# A nanobody against the GTP-binding protein SAR1A

The starting design was a nanobody of 116 residues, set against SAR1A from Pentapetalae, a group of flowering plants. Every structure and binding outcome described here was computed, and none was measured.

Target, possibly just one domain of the protein: MKVDAVVYLVDSCDKERFAESKKELDALLSDEALTNVPFLILGNKIDISYAASEDKLRYSLGLTNFTTGKGKVNLADSNVRPLEVFMCSIVRKMGYGDGFKWLSQYIK

Starting nanobody: EVQLVESGGGLVQAGGSLRLFCAASGFTFSDDIAAWLRQAPGKRREWVALIMPGDSTDYADSVKDRFTISRDNAKNTVSLQMNSLKPEDTAIYFCARFYGGQLGLWGQGTQVTVSS

In silico complex, binder last:
Amino acid sequence: MKVDAVVYLVDSCDKERFAESKKELDALLSDEALTNVPFLILGNKIDISYAASEDKLRYSLGLTNFTTGKGKVNLADSNVRPLEVFMCSIVRKMGYGDGFKWLSQYIK
Amino acid sequence: EVQLVESGGGLVQAGGSLRLFCAASGFTFSDDIAAWLRQAPGKRREWVALIMPGDSTDYADSVKDRFTISRDNAKNTVSLQMNSLKPEDTAIYFCARFYGGQLGLWGQGTQVTVSS
Repeated sequence: MKVDAVVYLVDSCDKERFAESKKELDALLSDEALTNVPFLILGNKIDISYAASEDKLRYSLGLTNFTTGKGKVNLADSNVRPLEVFMCSIVRKMGYGDGFKWLSQYIK
Repeated sequence: EVQLVESGGGLVQAGGSLRLFCAASGFTFSDDIAAWLRQAPGKRREWVALIMPGDSTDYADSVKDRFTISRDNAKNTVSLQMNSLKPEDTAIYFCARFYGGQLGLWGQGTQVTVSS
């Protein structure tokens, strides 16, 4: 199976599972087959008032210093894997489209 | 073996319609994020349409209100209805799957050519 991108969906309301999500994500990030593959993390359920903020989710998943910017960024010279967190609500149809727009600029 | 196969492409006049199909084997679309992407000659691949678990959708601005992505769980297919086609829609169209940390899986693509 050819690997072109990773999309990882997280329930932003379920803080008890953040440690498990971090463990799974750490395993993917350390996989040598995925070294140059862009990562999109989608923090779902922002329609719920107690959902974790983007910054809280970044911190909980160990991504605070890993994200590479949501703008149009040329990473060819930096040898840095594109990685970002987008908050979304599947039920409200918000946010995931912007995440995929960001991701698509790194898909060959 | 896990595979995606696109079909339904062809030559069509501007203003016309086509319906693309994506058939999956080795997995089901019902639990996946599925997408259509396209690549015109000499251009980067861009996403076109997206369907989420629970069947919420989103579209690129350039195709919004003209294209409709849908899922048929009984046939294990995802389709893209393309209406009011324009020459700038000419591209190879790819079906893709993303879910739960799993990798993007592409078919080989289907060519859509829109003549003026």

Numbering runs sequentially along each chain, not by an antibody scheme. The nanobody's CDR2 lay against the target's Ile90 and Lys93, in a loop, and Tyr96, Gly97 and Phe100, in a helix. Framework residues Arg44 and Trp47 met the same helix farther along. CDR3 ran beside the target's first strand, with a backbone hydrogen bond from binder Gly104 to target Ala5.

Each mutant was made from, and compared with, the best design at that point, called the template. All changes were in the binder.

## 1. Leu50Arg

Leu50, in CDR2, rested against the target's Tyr96 and Phe100. With arginine there, the mutant scored far below the template and could not be placed reliably. A long, charged side chain was probably a poor partner for those aromatic rings.

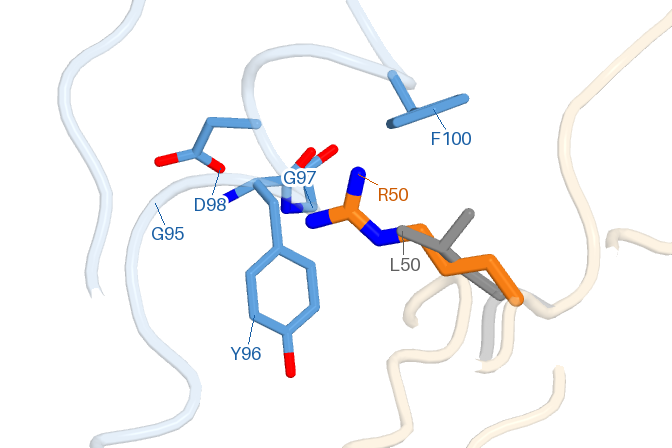
Leu50Arg laid onto the template's pose near target Tyr96, Gly97 and Phe100, with the old side chain gray, the new one orange and target residues blue. Here and below, any dashes link polar atoms that lie close in one sampled model; some don't hold up in repeat predictions, and the text doesn't count them.

## 2. Pro53Ser

Pro53, also in CDR2, only grazed the target's Ile90. Serine was predicted to diminish binding, and the pose became uncertain. So faint a contact explains little, though the small, less constrained serine may have loosened the loop.

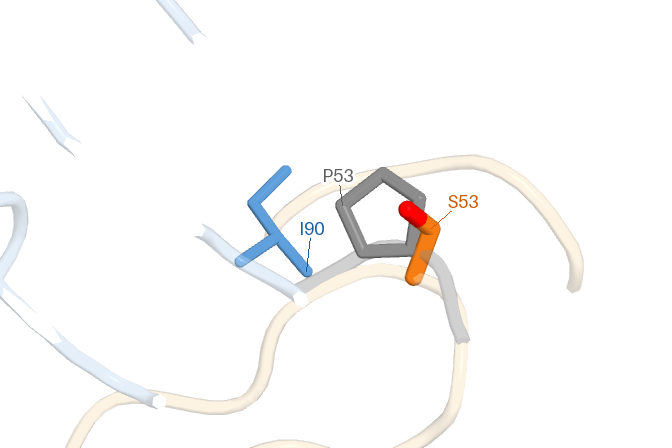
Pro53Ser beside target Ile90.

## 3. Asp58Tyr + Phe98Glu

Asp58 in CDR2 lay against the target's Tyr96 and Gly97, while Phe98 in CDR3 touched its Val7 and Phe100. The pair was predicted to be very harmful, leaving no dependable pose. Tyrosine may have crowded the helix, or glutamate may have buried a charge among nonpolar groups; this mutant could not separate the two.

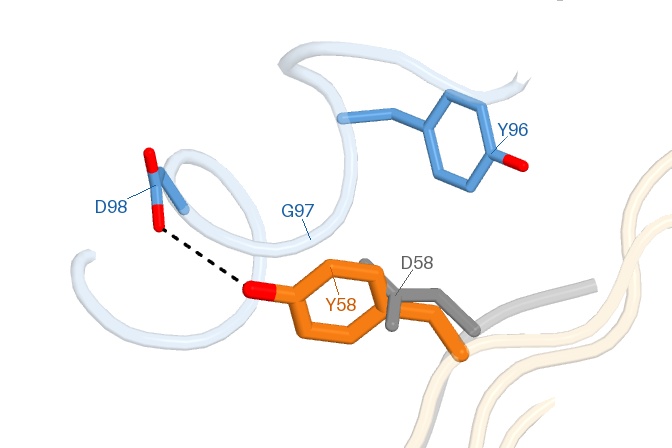
Asp58Tyr near target Tyr96, Gly97 and Asp98.

## 4. Leu103Phe

The binder's Leu103, in CDR3, contacted the target's Met1 and Val3. Phenylalanine scored about level with the template and was not kept. The ring reached the target's Val3, Val6 and Leu28, while binder Trp106 lost its hydrogen bond to target Asp4, so gains and losses may have cancelled.

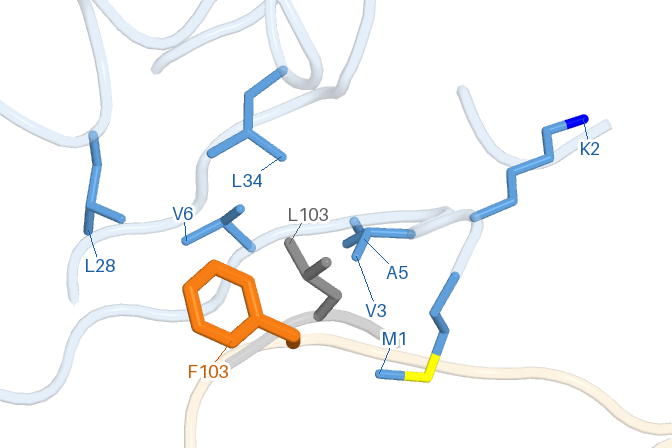
Leu103Phe among target Met1, Val3, Val6 and Leu28.

## 5. Phe98Leu + Leu103His

Both positions were hydrophobic CDR3 contacts, Phe98 with the target's Val7 and Phe100, and Leu103 with its Met1 and Val3. The mutant was far inferior by the score, and its placement was unreliable. Polar histidine may have suited its greasy surroundings poorly, but the leucine could also have been responsible.

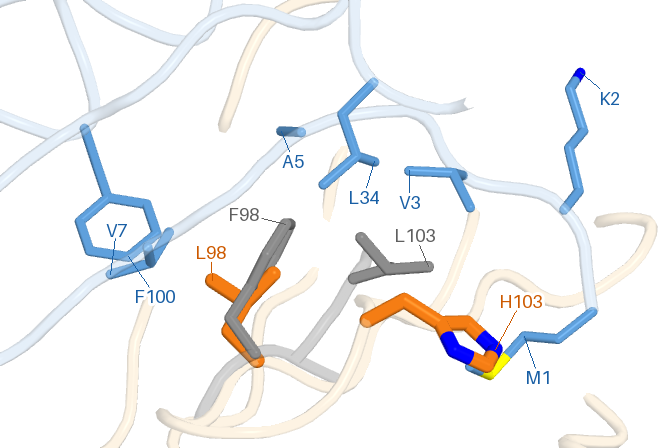
Phe98Leu + Leu103His laid onto the template's pose near target Met1, Val3, Val7 and Phe100.

## 6. Met52Asn + Gly100Ala

Met52 in CDR2 leaned on the target's Ile90 and Tyr96, and Gly100 in CDR3 just brushed its Val7. Together the changes were predicted to destabilize the complex severely, and no trustworthy pose emerged. Asparagine lacks methionine's nonpolar reach and alanine restricts a backbone more than glycine, so either could have mattered.

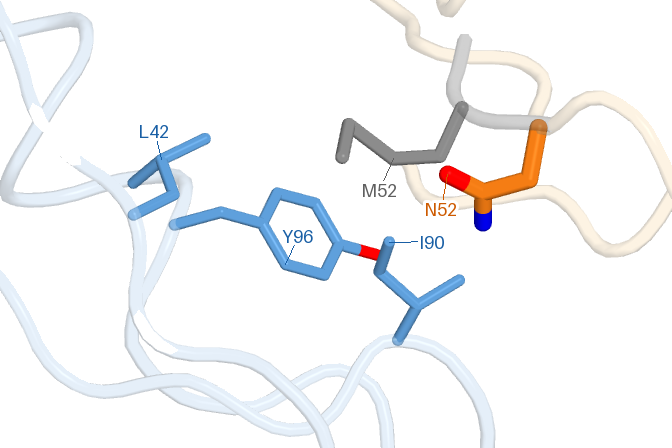
Met52Asn near target Leu42, Ile90 and Tyr96.

## 7. Pro53Thr + Leu105Arg

Pro53 made only its glancing contact with the target's Ile90, and Leu105 in CDR3 touched the target's Met1. This mutant scored above the template and replaced it.

Thr53 lightly touched the target's Leu9 and Ile90, and Arg105 lay along its Lys2. Binder Arg45 and Trp47 picked up target Ile107, and Gly104 added a backbone hydrogen bond to target Asp4 as Trp106 lost its own bond to that residue. Better seating of CDR3 and the framework may explain the gain, though neither change could be credited alone.

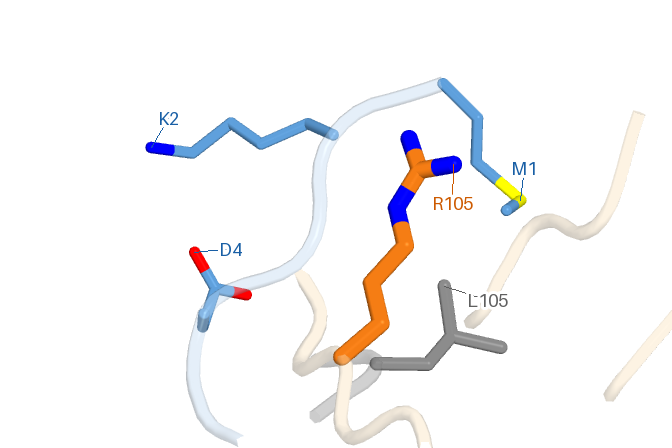
Leu105Arg beside target Met1, Lys2 and Asp4.

## 8. Leu50Trp

Leu50 still bridged the target's Tyr96 and Phe100. Tryptophan was predicted to be harmful. It kept only the Phe100 contact, binder Ser56 lost its packing against target Ile90 and Lys93, and the backbone hydrogen bond of binder Thr57 moved from target Tyr96 to Lys93. The bulky ring seems to have pushed CDR2 out of place.

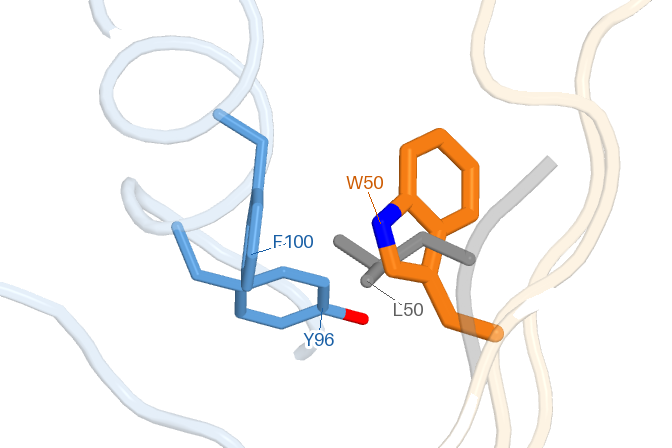
Leu50Trp against target Tyr96 and Phe100.

## 9. Gly104Leu

Gly104 in CDR3 paired through its backbone with the target's Asp4 and Ala5. The leucine mutant was inferior by the score. It kept that pairing and added side-chain contact with Ala5, but binder Trp106 lost Ala5 and binder Arg45 lost target Ile107. The added bulk apparently displaced its neighbours.

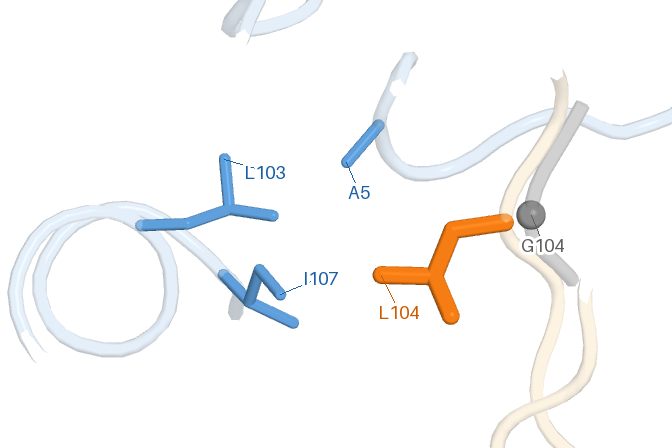
Gly104Leu near target Ala5, Leu103 and Ile107.

## 10. Ile33Leu

Ile33, in CDR1, touched the target's Phe100. Moving the side chain's branch point was predicted to diminish binding. Leu33 reached target Val7 as well, and binder Ala35 met Phe100, but Trp47 lost target Ile107, Ser56 lost its packing with target Ile90, and Thr57 lost its bond to target Tyr96. The local gain probably came at the expense of CDR2's fit.

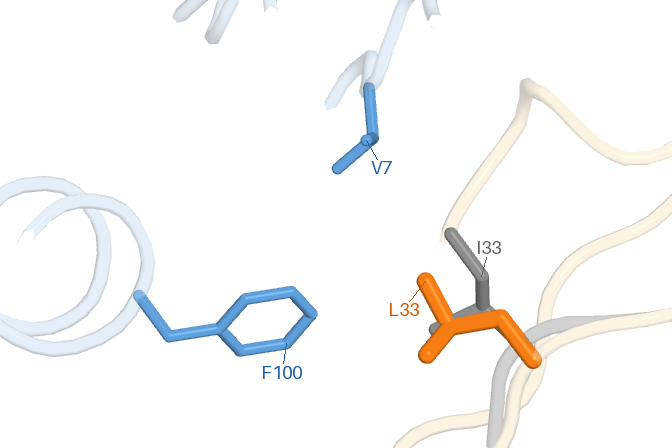
Ile33Leu beside target Val7 and Phe100.

## 11. Phe98Val + Gly101Asn

In CDR3, Phe98 contacted the target's Val7 and Phe100, while Gly101 only skimmed Val7. The combination was predicted to boost binding and became the template.

Val98 retained Val7 alone. Asn101 lay against target Tyr8 and made a backbone hydrogen bond with Val7, a role previously held by binder Gln102, which now touched target Val3. CDR2 gained contact with the helix, although binder Arg45 and Trp47 released target Ile107. The smaller valine may have let CDR3 shift along the strand, but the two changes were not tested apart.

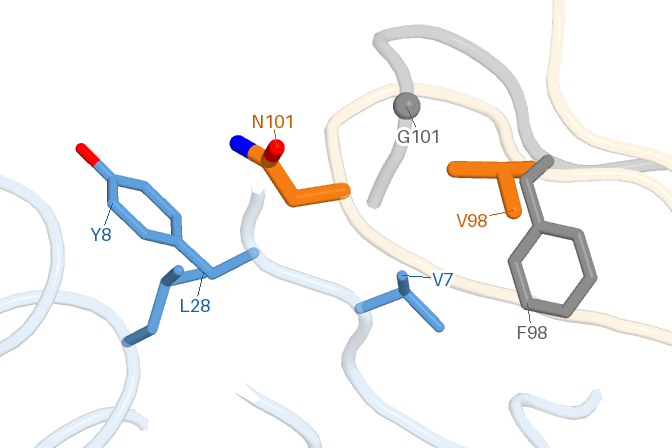
Phe98Val + Gly101Asn near target Val7, Tyr8 and Leu28, with the old binder laid onto the new pose.

## 12. Asp58Glu

Asp58 sat against the target's Tyr96 and Gly97. Glutamate, with the same charge and one more methylene, scored far below the template. It kept both contacts, while binder Ser56 lost its packing with target Ile90 and binder Arg105 lost a backbone hydrogen bond to target Asp4. Space beside the helix may be tight, but the contacts hardly explain so large a drop.

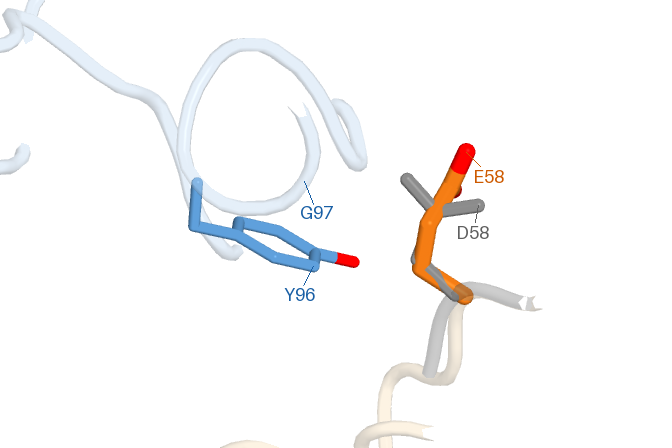
Asp58Glu against target Tyr96 and Gly97.

## 13. Ser56Asp + Gly104Ile

Ser56 in CDR2 hydrogen-bonded to the backbone of target Ile90 and touched Ile90, Lys93 and Tyr96; Gly104 now only brushed target Lys2 and Asp4. The pair was predicted to destabilize the complex greatly.

Asp56 kept just its packing with Ile90, unsurprisingly for a carboxylate that cannot donate a hydrogen bond. Ile104 paired with target Asp4 and Ala5, and the Val7 bond passed from binder Asn101 back to Gln102. Either the lost CDR2 bond or the slipped CDR3 register could account for the result.

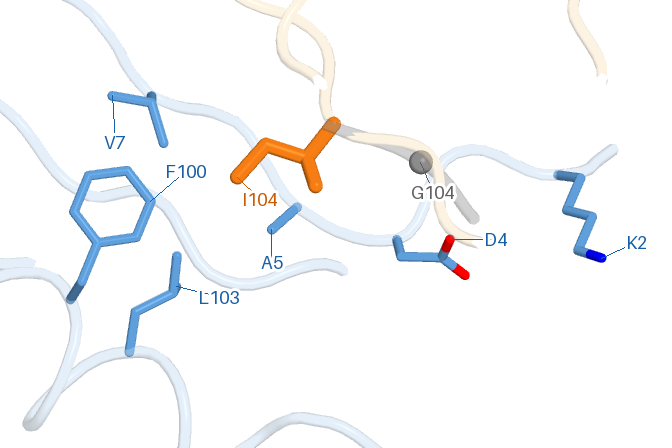
Gly104Ile near target Asp4, Ala5, Val7 and Phe100.

## 14. Thr57Leu

Thr57, in CDR2, hydrogen-bonded through its backbone to the target's Tyr96. By the score, leucine was far inferior. The bond gave way to a marginal contact, and binder Ser56 and Asp58 lost their packing with target Ile90 and Gly97, respectively. Threonine's branched side chain may have held the backbone in the shape that bond needed.

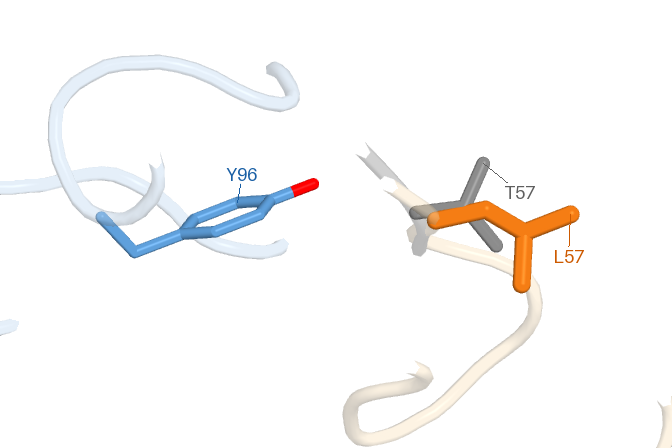
Thr57Leu beside target Tyr96.

## 15. Leu50Val

Leu50 remained against the target's Tyr96 and Phe100. Valine was predicted to be helpful and was carried forward. It kept both aromatic contacts, while binder Arg44 gained a hydrogen bond to the backbone of target Ser104, and Arg45 gained a salt bridge with target Asp4 and contact with Ile107. Binder Arg105 lost a backbone bond to Asp4 but escaped the like charge of target Lys2. The shorter side chain probably let the framework settle closer.

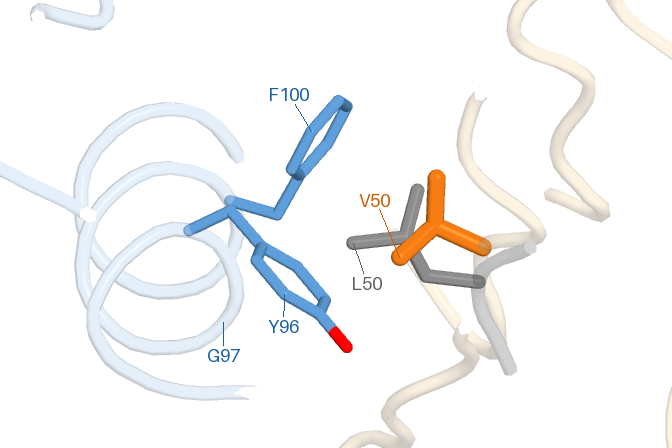
Leu50Val against target Tyr96, Gly97 and Phe100.

## 16. Val50Ile + Ser56Asp

Val50 touched the target's Tyr96 and Phe100, and Ser56 bonded to the backbone of its Ile90. This mutant scored far below the template.

The pose shifted. Ile50 kept both aromatic partners, but Asp56 only skimmed target Ile90 and Val91, and binder Arg44 and Trp47 lost their bonds to target Ser104. Aspartate, shared with mutant 13, was the likelier culprit, though it was never tested alone.

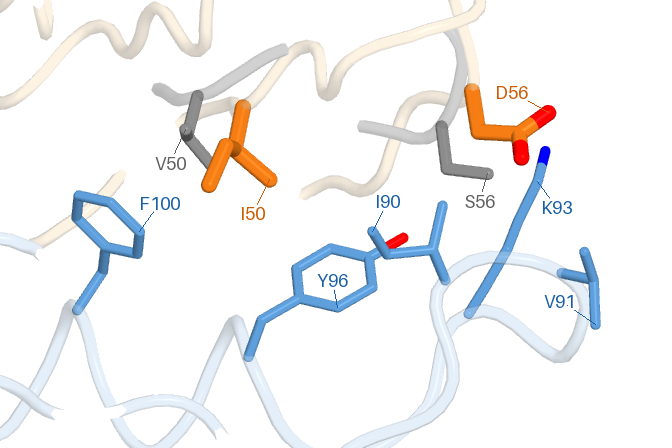
Val50Ile + Ser56Asp near target Ile90, Val91, Lys93, Tyr96 and Phe100.

## 17. Thr53Ile + Asp58Leu

Thr53 lay just within reach of the target's Ile90, and Asp58 contacted its Tyr96 and Gly97. Making both hydrophobic was predicted to diminish binding sharply. Ile53 remained peripheral, Leu58 lost Tyr96, and the bonds from binder Arg44 and Trp47 to target Ser104 disappeared. Since glutamate alone had also fared badly at position 58, suspicion fell mainly there.

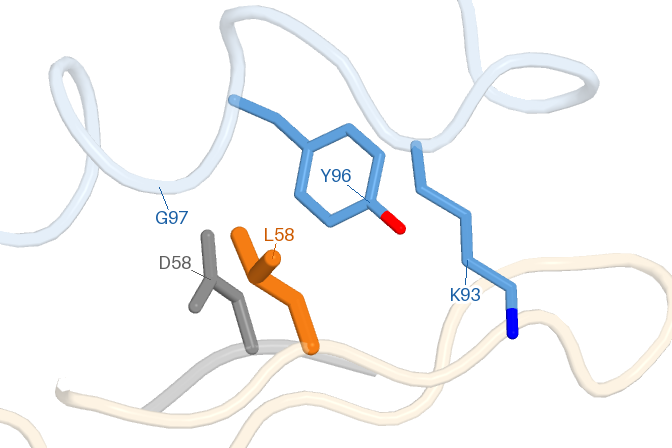
Asp58Leu near target Lys93, Tyr96 and Gly97.

## 18. Ser56Ile + Gly104Ile

Ser56 held its bond to the target's Ile90 backbone, while Gly104 lightly touched target Met1, Lys2 and Val3. The two isoleucines were predicted to be very harmful. Ile56 touched target Ile90 and Lys93 without the hydrogen bond, and Ile104 paired with target Ala5. Binder Arg44 lost its bond to target Ser104, and Arg45 its salt bridge with target Asp4. Nonpolar bulk apparently could not replace those polar links.

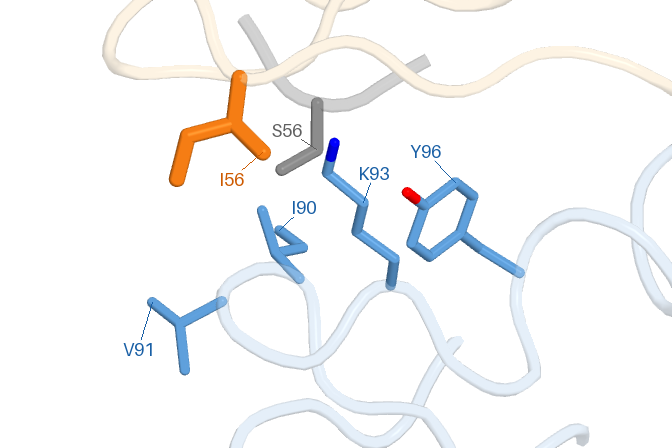
Ser56Ile near target Ile90, Val91, Lys93 and Tyr96.

## 19. Ser56Tyr + Asn101Ile

Ser56 tied CDR2 to the target's Ile90, and Asn101 paired with its Val7 while touching Tyr8 and Leu28. The mutant scored far below the template. Tyr56 spread over target Ile90, Val91 and Lys93 without a hydrogen bond, and Ile101 kept only Leu28. Binder Asp61 also lost a salt bridge with target Lys101. Both loops had given up a bond to the target's backbone, and either loss may have mattered.

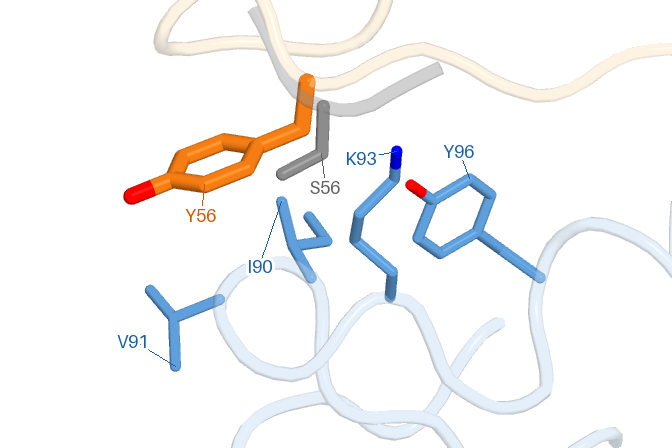
Ser56Tyr near target Ile90, Val91, Lys93 and Tyr96.

## What this target wants from a binder

The best design was mutant 15, carrying Leu50Val + Pro53Thr + Phe98Val + Gly101Asn + Leu105Arg. It scored far above the start, and its interface was predicted with confidence.

Its sequence: EVQLVESGGGLVQAGGSLRLFCAASGFTFSDDIAAWLRQAPGKRREWVAVIMTGDSTDYADSVKDRFTISRDNAKNTVSLQMNSLKPEDTAIYFCARVYGNQLGRWGQGTQVTVSS

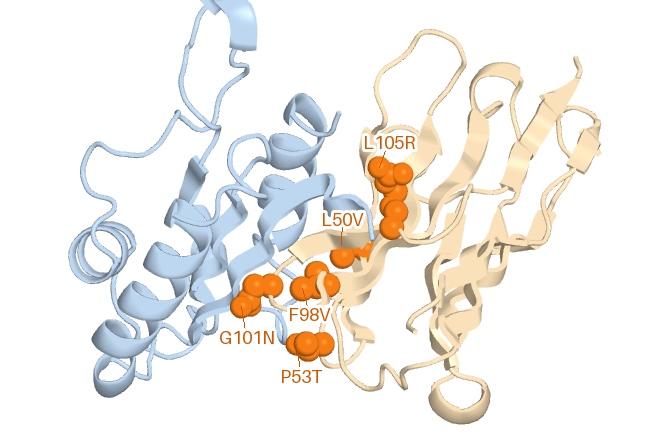
The final complex, with the target pale blue, the binder pale orange and side chains that differ from the start as orange spheres.

Against the target's Ile90, Tyr96 and Phe100, the predictions favored a compact, closely fitted CDR2. Binder position 50 did best with a small hydrophobic valine, beside a nonpolar Met52 and with Ile33 retained in CDR1. Ser56, Thr57 and Asp58 were best left alone, supplying hydrogen bonds and short side chains, although Ser56 was only ever replaced alongside another change.

Along the target's first strand, they favored backbone pairing by CDR3, with Asn101 opposite target Val7, Leu103 opposite Asp4 and Ala5, and Arg105 opposite Lys2. A small nonpolar Val98 and a glycine at 104 suited that arrangement. The framework completed the modelled interface: Arg44 and Trp47 bonded to the end of the target's helix, Arg45 joined Arg105 in salt bridges with target Asp4, and Asp61 paired with target Lys101.

The predictions disfavored charge or bulk at binder position 50, larger residues at 56 through 58, and a bulky side chain at 104. New local contacts were a poor bargain when they cost the hydrogen bonds that seated the rest of the nanobody.